# Designing a minibinder for a DUF5329 domain

A tyrosine, with its broad ring and polar hydroxyl, stands on a lysine-rich helix of our target, a DUF5329 domain-containing protein from Endozoicomonas. Nearby lies a loop bearing serine, threonine and leucine. Every structure here is modeled, so each effect on binding is a prediction rather than a measurement.

Target sequence: MKIFSLTFLLLINISVLNNAYAETPSSEIDHLIAYVARSNCDFIRNGSSHPSSEAVEHMQNKYKYFRKKIKTAEQFIEMSASKSTLSGKPYWIKCPDRKEVPSQAWLLEELSRYRQNK

Starting binder: ESLPDGMFRLLEEAFPDPRDFRAFERAGRRFVREVRRRRPGLPEDALFQRFLAFTRRYIAERGIPSGRIMAI

Backbone model:
């Protein structure tokens, strides 16, 4: 009788923690940053190419700067990773053996994959 | 911290010459103060857009090398 009660409480606690992590905008944003960090892609801003480590630093700096306005992963992508704040010029991503693509589209596709795997 | 104040921190590292940044910072802070004085009810987003336009114009008019600046 007590064994069933302990197992039930444990399963409930695990489910609550998993739901909180999986549904928060910060968990989606953390995933996108990690996705960029693990990529073997070049990140192009104003015609200059940057390795993924520099792209992560740039995105994190803009995320920190815009933090009060960023409520969703889509807003994070738009405001921190899609285009220059100053010029409005789009950022691009060049992965090995692939054509350049806008960074916004590349990240939105990964966000969609992340959400589908929940 | 306001949106213009945080942008000065980002821009400082992007200016090739620190003397150009210091002159820009003085002019930019004056610009923000004057907009706030003339339009005290202006929303922060609108103030920020005016500051960005000022920044682009300032850089262009003075021929400041802007590759890193315009990448922000």
């Amino acid at each position: 009788m007590k064994i069933f009660s302990l197992t039930f409480l444990l399963l409930i606690n695990i489910s609550v923690l998993n739901n909180a992590y999986a549904e928060t905008p910060s968990s989606e944003i953390d995933h996108l940053i990690a996705y960029v960090a693990r990529s073997n892609c070049d990140f192009i801003r104003n015609g200059s190419s940057h390795p993924s480590s520099e792209a992560v630093e740039h995105m994190q700096n803009k995320y920190k700067y815009f933090r009060k306005k960023i409520k969703t992963a889509e807003q994070f992508i738009e405001m921190s990773a899609s285009k220059s704040t100053l010029s409005g010029k789009p950022y691009w991503i060049k992965c090995p053996d692939r054509k350049e693509v806008p960074s916004q589209a590349w990240l939105l596709e990964e966000l969609s994959r992340y959400r589908q795997n929940k | 911290e306001s949106l213009p104040d945080g942008m000065f921190r980002l821009l400082e590292e992007a200016f090739p010459d620190p003397r150009d940044f210091r002159a820009f910072e003085r002019a930019g802070r004056r610009f923000v103060r004057e907009v706030r004085r003339r339009r005290p009810g202006l929303p922060e987003d609108a103030l920020f857009q005016r500051f960005l336009a000022f920044t682009r114009r300032y850089i262009a008019e003075r021929g400041i090398p802007s590759g890193r600046i315009m990448a922000i």

The 72-residue binder has four helices. Helix 1 meets that tyrosine, target Tyr65, while helix 3 reaches target Thr85 and Leu86, and helix 4 and the tail offer backbone hydrogen bonds. Edits are always in the binder, and each design is compared with the parent sequence, the best one so far.

## Design 1: Leu10 to Met, Val35 to Ala

Leu10 in helix 1 rests against target Tyr65, while Val35 in helix 2 has no lasting target contact. The pair is predicted to be advantageous, and both edits enter the parent sequence. Met10 keeps Tyr65 and adds target Lys62, perhaps because its longer, flexible chain can lie along the lysine's hydrocarbon stem. Ala35 makes no steady contact, though it may contribute indirectly.

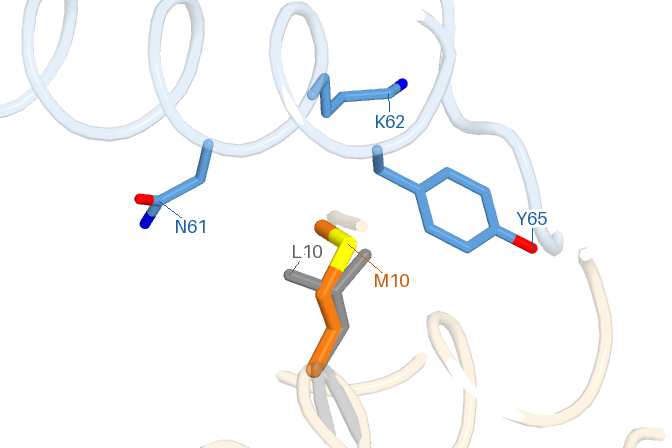
Leu10 to Met near target Asn61, Lys62 and Tyr65, with the old side chain gray, the new one orange and target residues blue. In every panel, a dashed line is a polar contact in that particular model; some don't hold up in repeat predictions, and the text doesn't count them.

## Design 2: Leu3 to Lys, Asp45 to Glu, Thr55 to Phe, Ile69 to Tyr

Leu3 touches target Tyr65 and Phe66, and Asp45 forms a salt bridge with target Lys69. Thr55 contacts target Leu86, which Ile69 only grazes. This design is far less likely to bind, by the model, and is dropped. No reliable placement emerges. Charge repulsion at Lys3 or crowding by the new rings could be responsible.

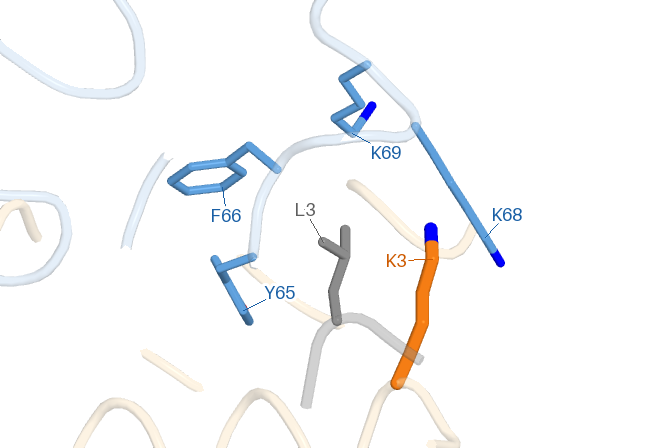
Leu3 to Lys, overlaid on the parent's pose, near target Tyr65, Phe66, Lys68 and Lys69.

## Design 3: Gly6 to Val, Arg56 to Met, Ala71 to Leu, Ile72 to Gln

Gly6 skims target Tyr65, and Arg56 hydrogen-bonds to the backbone of target Leu86. The backbones of Ala71 and Ile72 bond to target Tyr91, and to target Arg45 and Lys62 respectively. The combination is predicted to be severely damaging and is discarded. The model cannot place it with confidence. Methionine lacks arginine's side-chain donors, but any of these edits could matter.

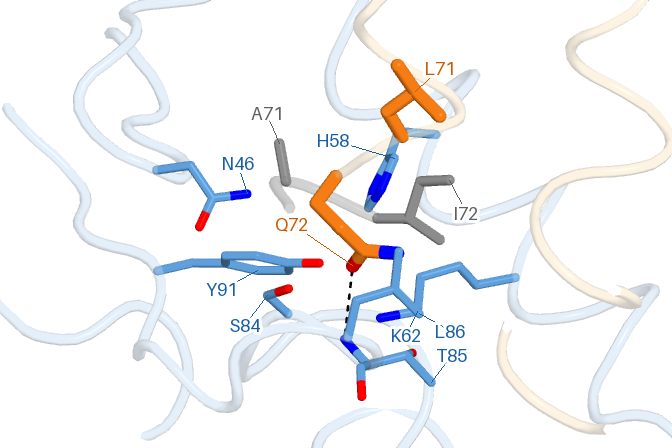
Ile72 to Gln and Ala71 to Leu, with target residues including Lys62, Leu86 and Tyr91.

## Design 4: Glu1 to Met, Leu52 to Phe

Glu1, at the loose N-terminus, brushes target Lys68. Leu52 in helix 3 sits against target Thr85 and Leu86. Predicted affinity is lower, so the parent sequence stays. Met1 has no steady partner, and Phe52 keeps Thr85 but loses Leu86. A rigid ring may follow this loop less well than branched leucine.

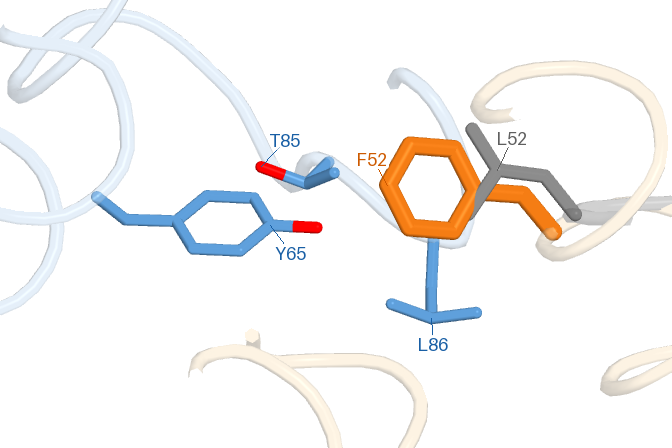
Leu52 to Phe beside target Tyr65, Thr85 and Leu86.

## Design 5: Glu1 to Gln, Met70 to Ser

Glu1 has only its faint contact with target Lys68. Met70 in helix 4 lies against target Leu86 and Ser87, and its backbone bonds to target Ser84 and Ser87. The design underperforms badly in silico and is set aside. Its binding position is uncertain. Serine is probably too short to replace methionine's packing, although that edit is not tested alone.

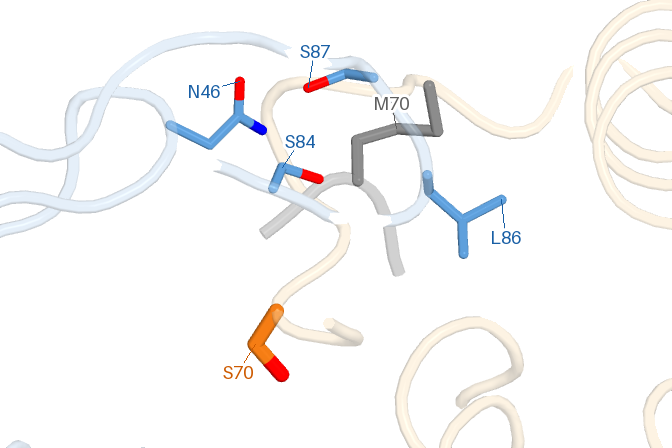
Met70 to Ser, overlaid on the parent's pose, near target Ser84, Leu86 and Ser87.

## Design 6: Ile69 to Met, Ile72 to Tyr

Ile69 grazes target Leu86, while the terminal Ile72 rests on it. These edits are predicted to be damaging and are not kept. Met69 remains marginal, and Tyr72 trades Leu86 for target His58. Elsewhere, contacts are both gained and lost, the losses including the salt bridge from binder Asp45 to target Lys69. The larger terminal residue may shift how the binder sits.

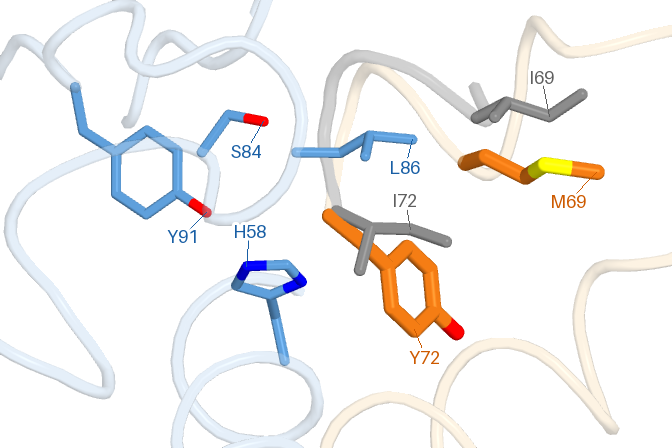
Ile72 to Tyr and Ile69 to Met near target His58, Ser84, Leu86 and Tyr91.

## Design 7: Met7 to Phe, Pro65 to Ser

Met7 in helix 1 touches target Tyr65, Thr85 and Leu86, while binder Pro65 sits in a loop without a steady partner. The pair is predicted to be tolerated, but with no gain the parent sequence stands. Phe7 keeps methionine's partners, suggesting room for another hydrophobic shape.

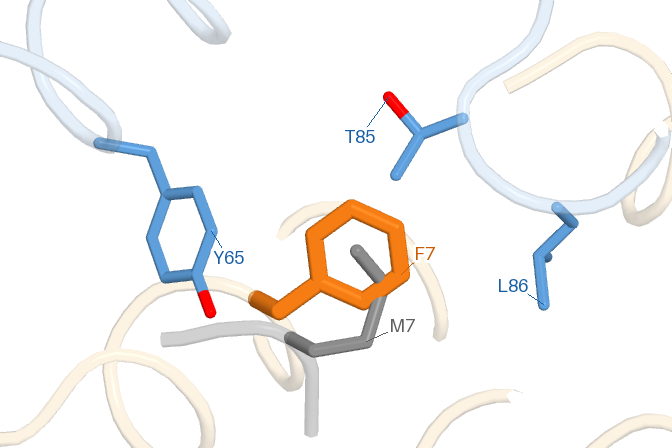
Met7 to Phe among target Tyr65, Thr85 and Leu86.

## Design 8: Asp45 to Ala, Ile72 to Arg

Asp45 in helix 3 pairs with target Lys69. Ile72 touches target Leu86 and bonds through its backbone to target Lys62 and Tyr91. Predicted affinity is much lower, and neither edit survives. Ala45 has no charge for a salt bridge, while Arg72 touches target His58 and loses Leu86 and Tyr91. Weakening separate anchors together may explain the size of the drop.

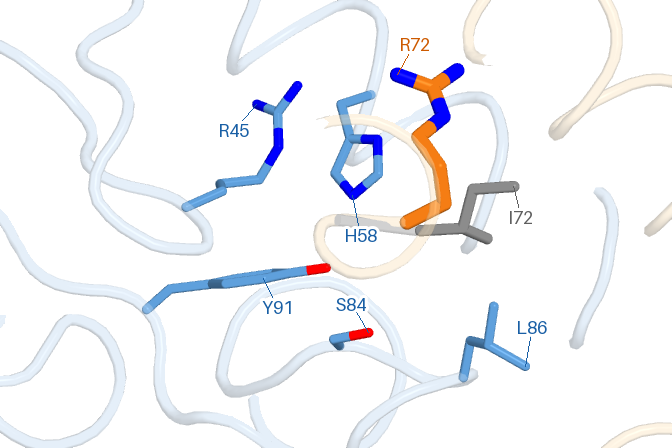
Ile72 to Arg near target Arg45, His58, Leu86 and Tyr91.

## Design 9: Leu52 to Arg, Met70 to Leu

Both original residues cover the target loop, Leu52 at Thr85 and Leu86, and Met70 at Leu86 and Ser87. By the model, this design is much less likely to bind, and it is abandoned. Arg52 gains hydrogen bonds to the loop's backbone, but Leu70 keeps only its backbone bonds, and binder Thr55 and Arg56 stop packing against Leu86. The new polar contacts apparently cannot repay the lost packing.

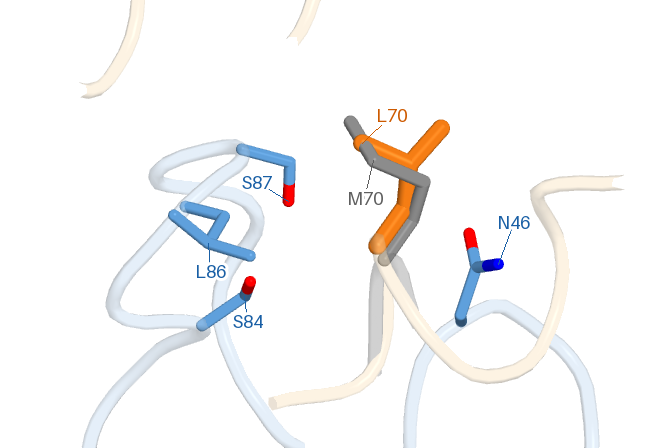
Met70 to Leu near target Asn46, Ser84, Leu86 and Ser87.

## Design 10: Gly6 to Leu, Ile72 to Leu

Gly6 in helix 1 hardly reaches target Tyr65, and Ile72 leans on target Leu86. The design underperforms in silico, leaving the parent sequence in place. Leu6 reaches target Phe66 and Lys69, but binder Asp45 loses its salt bridge to that lysine, and Leu72 loses Leu86. Added bulk at position 6 may displace useful contacts.

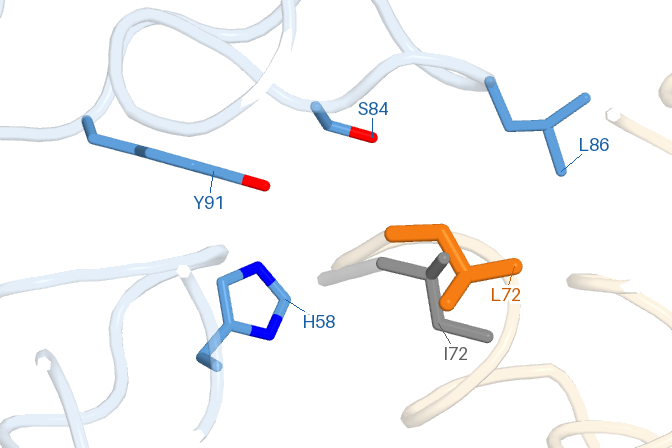
Ile72 to Leu near target His58, Ser84, Leu86 and Tyr91.

## Design 11: Phe48 to Tyr, Met70 to Gln

Phe48 in helix 3 touches target Tyr65 and Thr85, and Met70 covers target Leu86 and Ser87. The edits are predicted to be strongly damaging and are rejected. Tyr48 gains a hydrogen bond to Tyr65 but loses Thr85, while Gln70 loses Leu86. Both add polarity where nonpolar packing seems preferable.

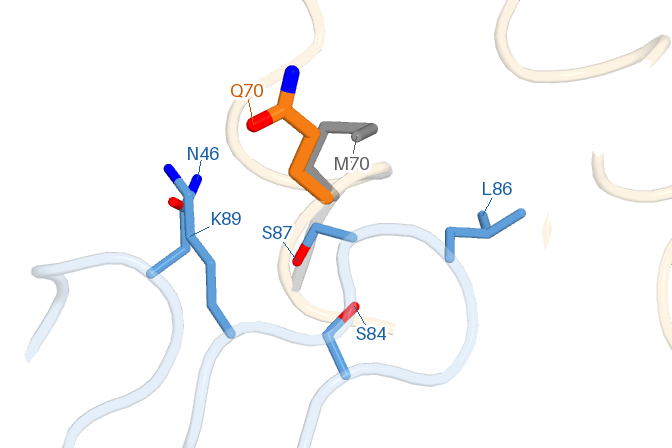
Met70 to Gln near target Ser84, Leu86, Ser87 and Lys89.

## Design 12: Met7 to Leu, Ile69 to Leu

Met7 spans target Tyr65, Thr85 and Leu86, whereas Ile69 just brushes Leu86. Predicted affinity is about the same, and the parent sequence is retained. Leu69 stays peripheral, and Leu7 replaces methionine's packing with a backbone hydrogen bond to Tyr65. That particular packing thus appears dispensable.

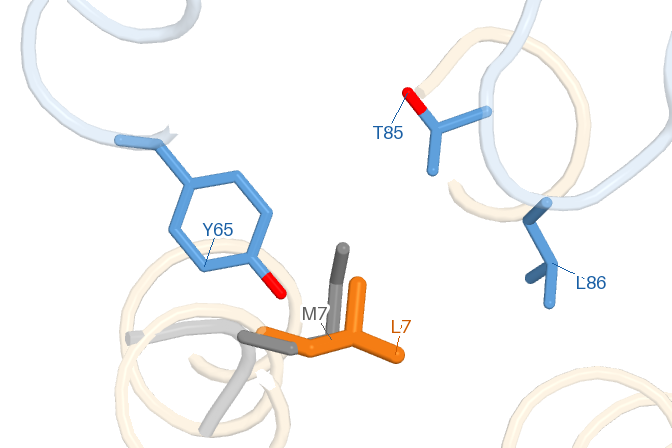
Met7 to Leu beside target Tyr65, Thr85 and Leu86.

## Design 13: Leu3 to Glu, Ala71 to Glu

Leu3 touches target Tyr65 and Phe66. Ala71 in helix 4 lies against target Arg45, with backbone bonds to it and to target Tyr91. This design outperforms the parent sequence in silico and replaces it. Glu3 forms a salt bridge with target Lys69, while Glu71 forms one with Arg45 and hydrogen-bonds to target His50. Complementing the target's positive charges is the likely benefit, though the two contributions cannot be separated.

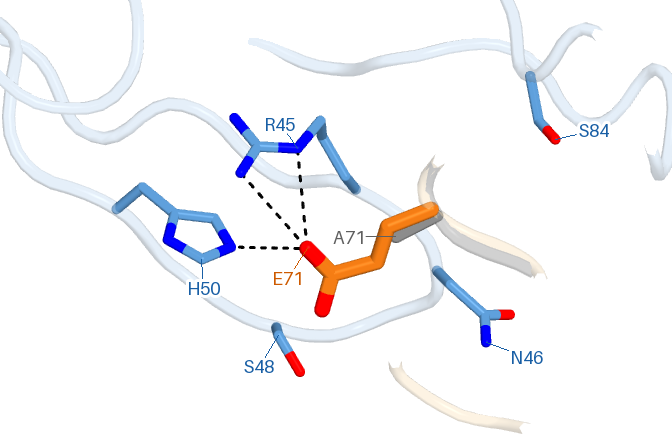
Ala71 to Glu near target Arg45, Asn46, Ser48 and His50.

## Design 14: Leu11 to Asn, Ile69 to Thr

Leu11 in helix 1 and Ile69 in helix 4 each make only glancing contact with target Leu86. Predicted affinity falls steeply, and the edits are dropped. No dependable complex is modeled. Such faint contacts do not explain the loss, but these hydrophobic residues may support the binder's own fold.

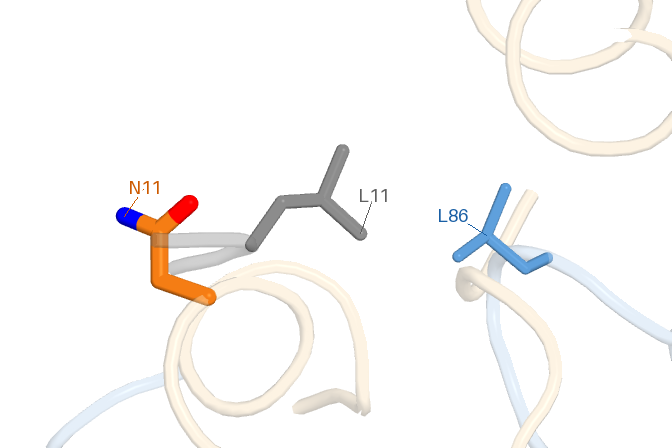
Leu11 to Asn, overlaid on the parent's pose, near target Leu86.

## Design 15: Pro18 to Arg, Gly28 to Ala, Val32 to Ile, Ile59 to Val

The first three residues sit in helix 2 and Ile59 in helix 3, all without steady target contact. The design is more likely to bind, by the model, and becomes the parent sequence. The new residues also stay off the interface, although binder Ile72 regains a contact with target Leu86 lost in design 13. Contacts explain little here. Alanine favors helices more than glycine does, so a steadier fold is one possibility.

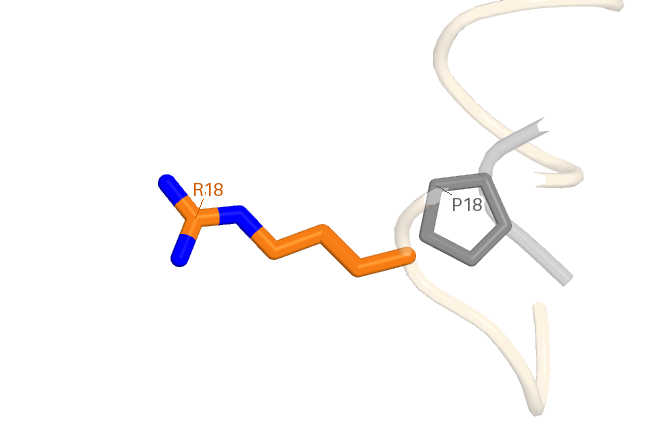
Pro18 to Arg, with no target residue close enough to draw.

## Design 16: Ile69 to Leu, Met70 to Ile

Ile69 skims target Leu86, and Met70 now packs against target Ser87. The design underperforms by a wide margin in silico and is not adopted. Ile70 keeps its backbone bonds and adds target Asn46, but binder Met10 loses target Tyr65 and binder Ile72 loses Leu86. Since Leu69 was tolerated in design 12, suspicion falls on Ile70, whose branching may fit poorly.

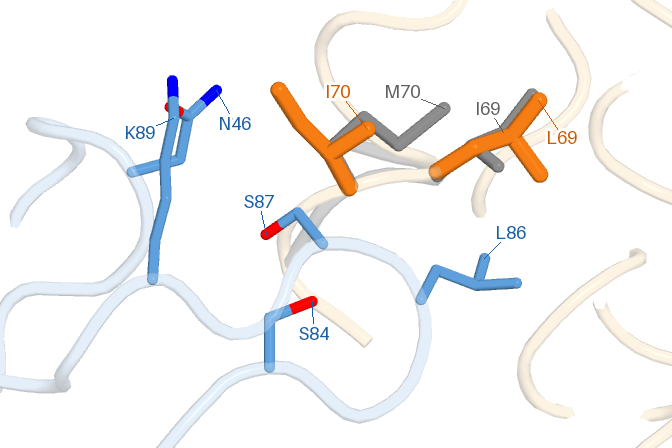
Met70 to Ile and Ile69 to Leu near target Asn46, Ser84, Leu86 and Ser87.

## Design 17: Glu3 to Asp, Arg56 to Gln

In the current parent sequence, Glu3 rests on target Tyr65 without its earlier salt bridge. Arg56 touches target Leu86 and bonds to its backbone. The pair is predicted to be damaging and is not carried forward. Both shorter replacements keep these interactions, so the contacts leave the loss unexplained.

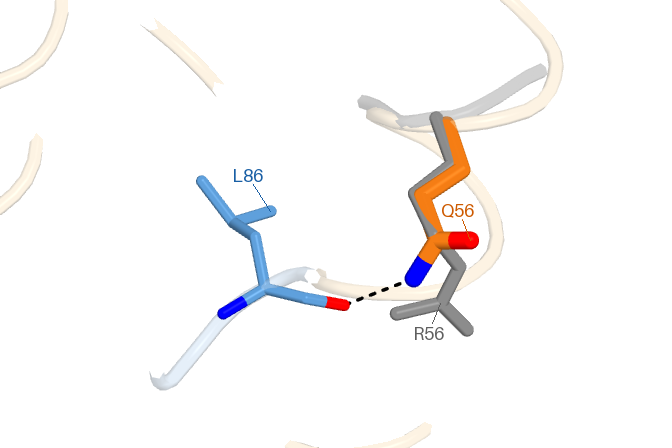
Arg56 to Gln beside target Leu86.

## Design 18: Glu1 to Gln, Phe48 to Trp

Glu1 now forms a salt bridge with target Lys64, and Phe48 nestles among target Tyr65, Phe66 and Thr85. Predicted affinity is lower, so the parent sequence holds. Neutral Gln1 loses the bridge. Trp48 keeps its partners, but binder Met10 and Arg56 lose packing against target Tyr65 and Leu86 respectively, perhaps nudged by the larger ring.

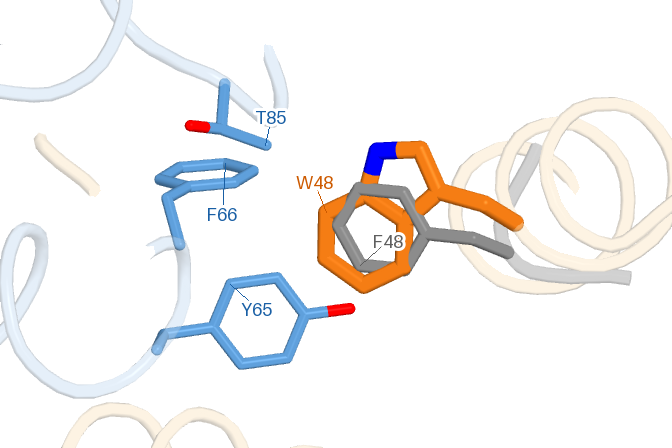
Phe48 to Trp among target Tyr65, Phe66 and Thr85.

## Design 19: Phe48 to Tyr, Glu71 to Asp

Phe48 contacts target Tyr65, Phe66 and Thr85, while Glu71 engages target Arg45 and His50. Binding is far less likely, by the model, and both edits are rejected. Tyr48 retains only Phe66. Asp71 bonds to target Asn46 but loses the Arg45 salt bridge and the His50 bond, suggesting that reach matters as well as charge.

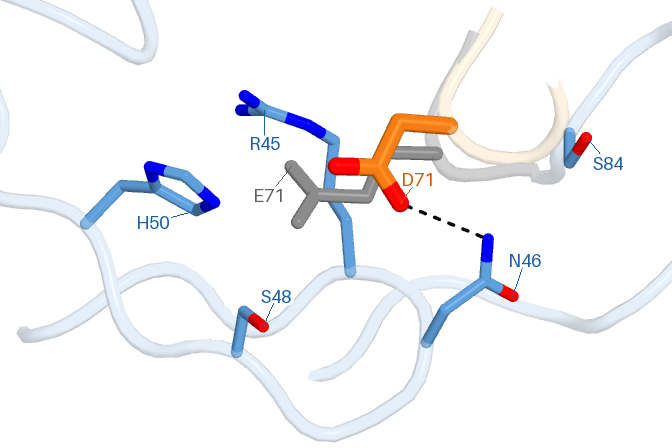
Glu71 to Asp near target Arg45, Asn46, Ser48 and His50.

## What this target wants from a binder

Design 15 is the overall best, combining its edits with those of designs 1 and 13. Its interface is modeled confidently, and it far outperforms the starting binder in silico.

Final binder: ESEPDGMFRMLEEAFPDRRDFRAFERAARRFIREARRRRPGLPEDALFQRFLAFTRRYVAERGIPSGRIMEI

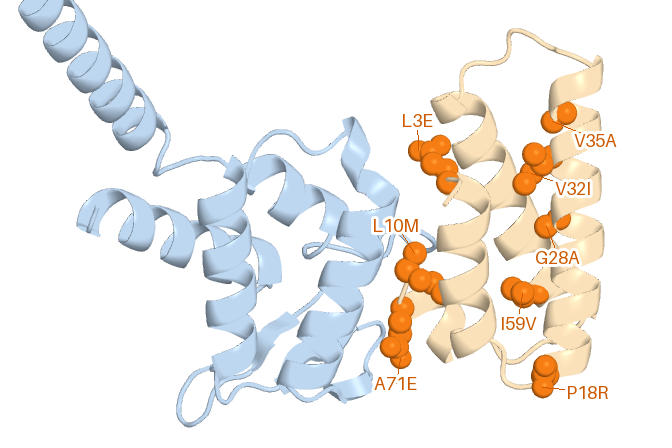
The final complex, with the target pale blue, the binder pale orange and side chains that differ from the start as orange spheres.

The predictions favor a closely fitted hydrophobic center: binder Met10 and Phe48 against target Tyr65, and Leu52 against target Thr85 and Leu86, flanked by Thr55 and Arg56. Position 7 accepts Met, Phe or Leu. At the tail, they favor flexible Met70 and branched Ile72, whose backbones bond to target Ser84 and Ser87, and to target Lys62 and Tyr91, respectively.

Around this center, the predictions favor acidic side chains: binder Glu1 at target Lys64, Asp45 at target Lys69, Glu3 beside the same helix, and Glu71, long enough to reach target Arg45 and His50.

They disfavor larger or more polar residues at positions 48 and 52, bulk at 6, the tested replacements of Met70 and Ile72, and the pairing of polar residues at 11 and 69. Because every design combines edits, these preferences for individual positions remain inferences.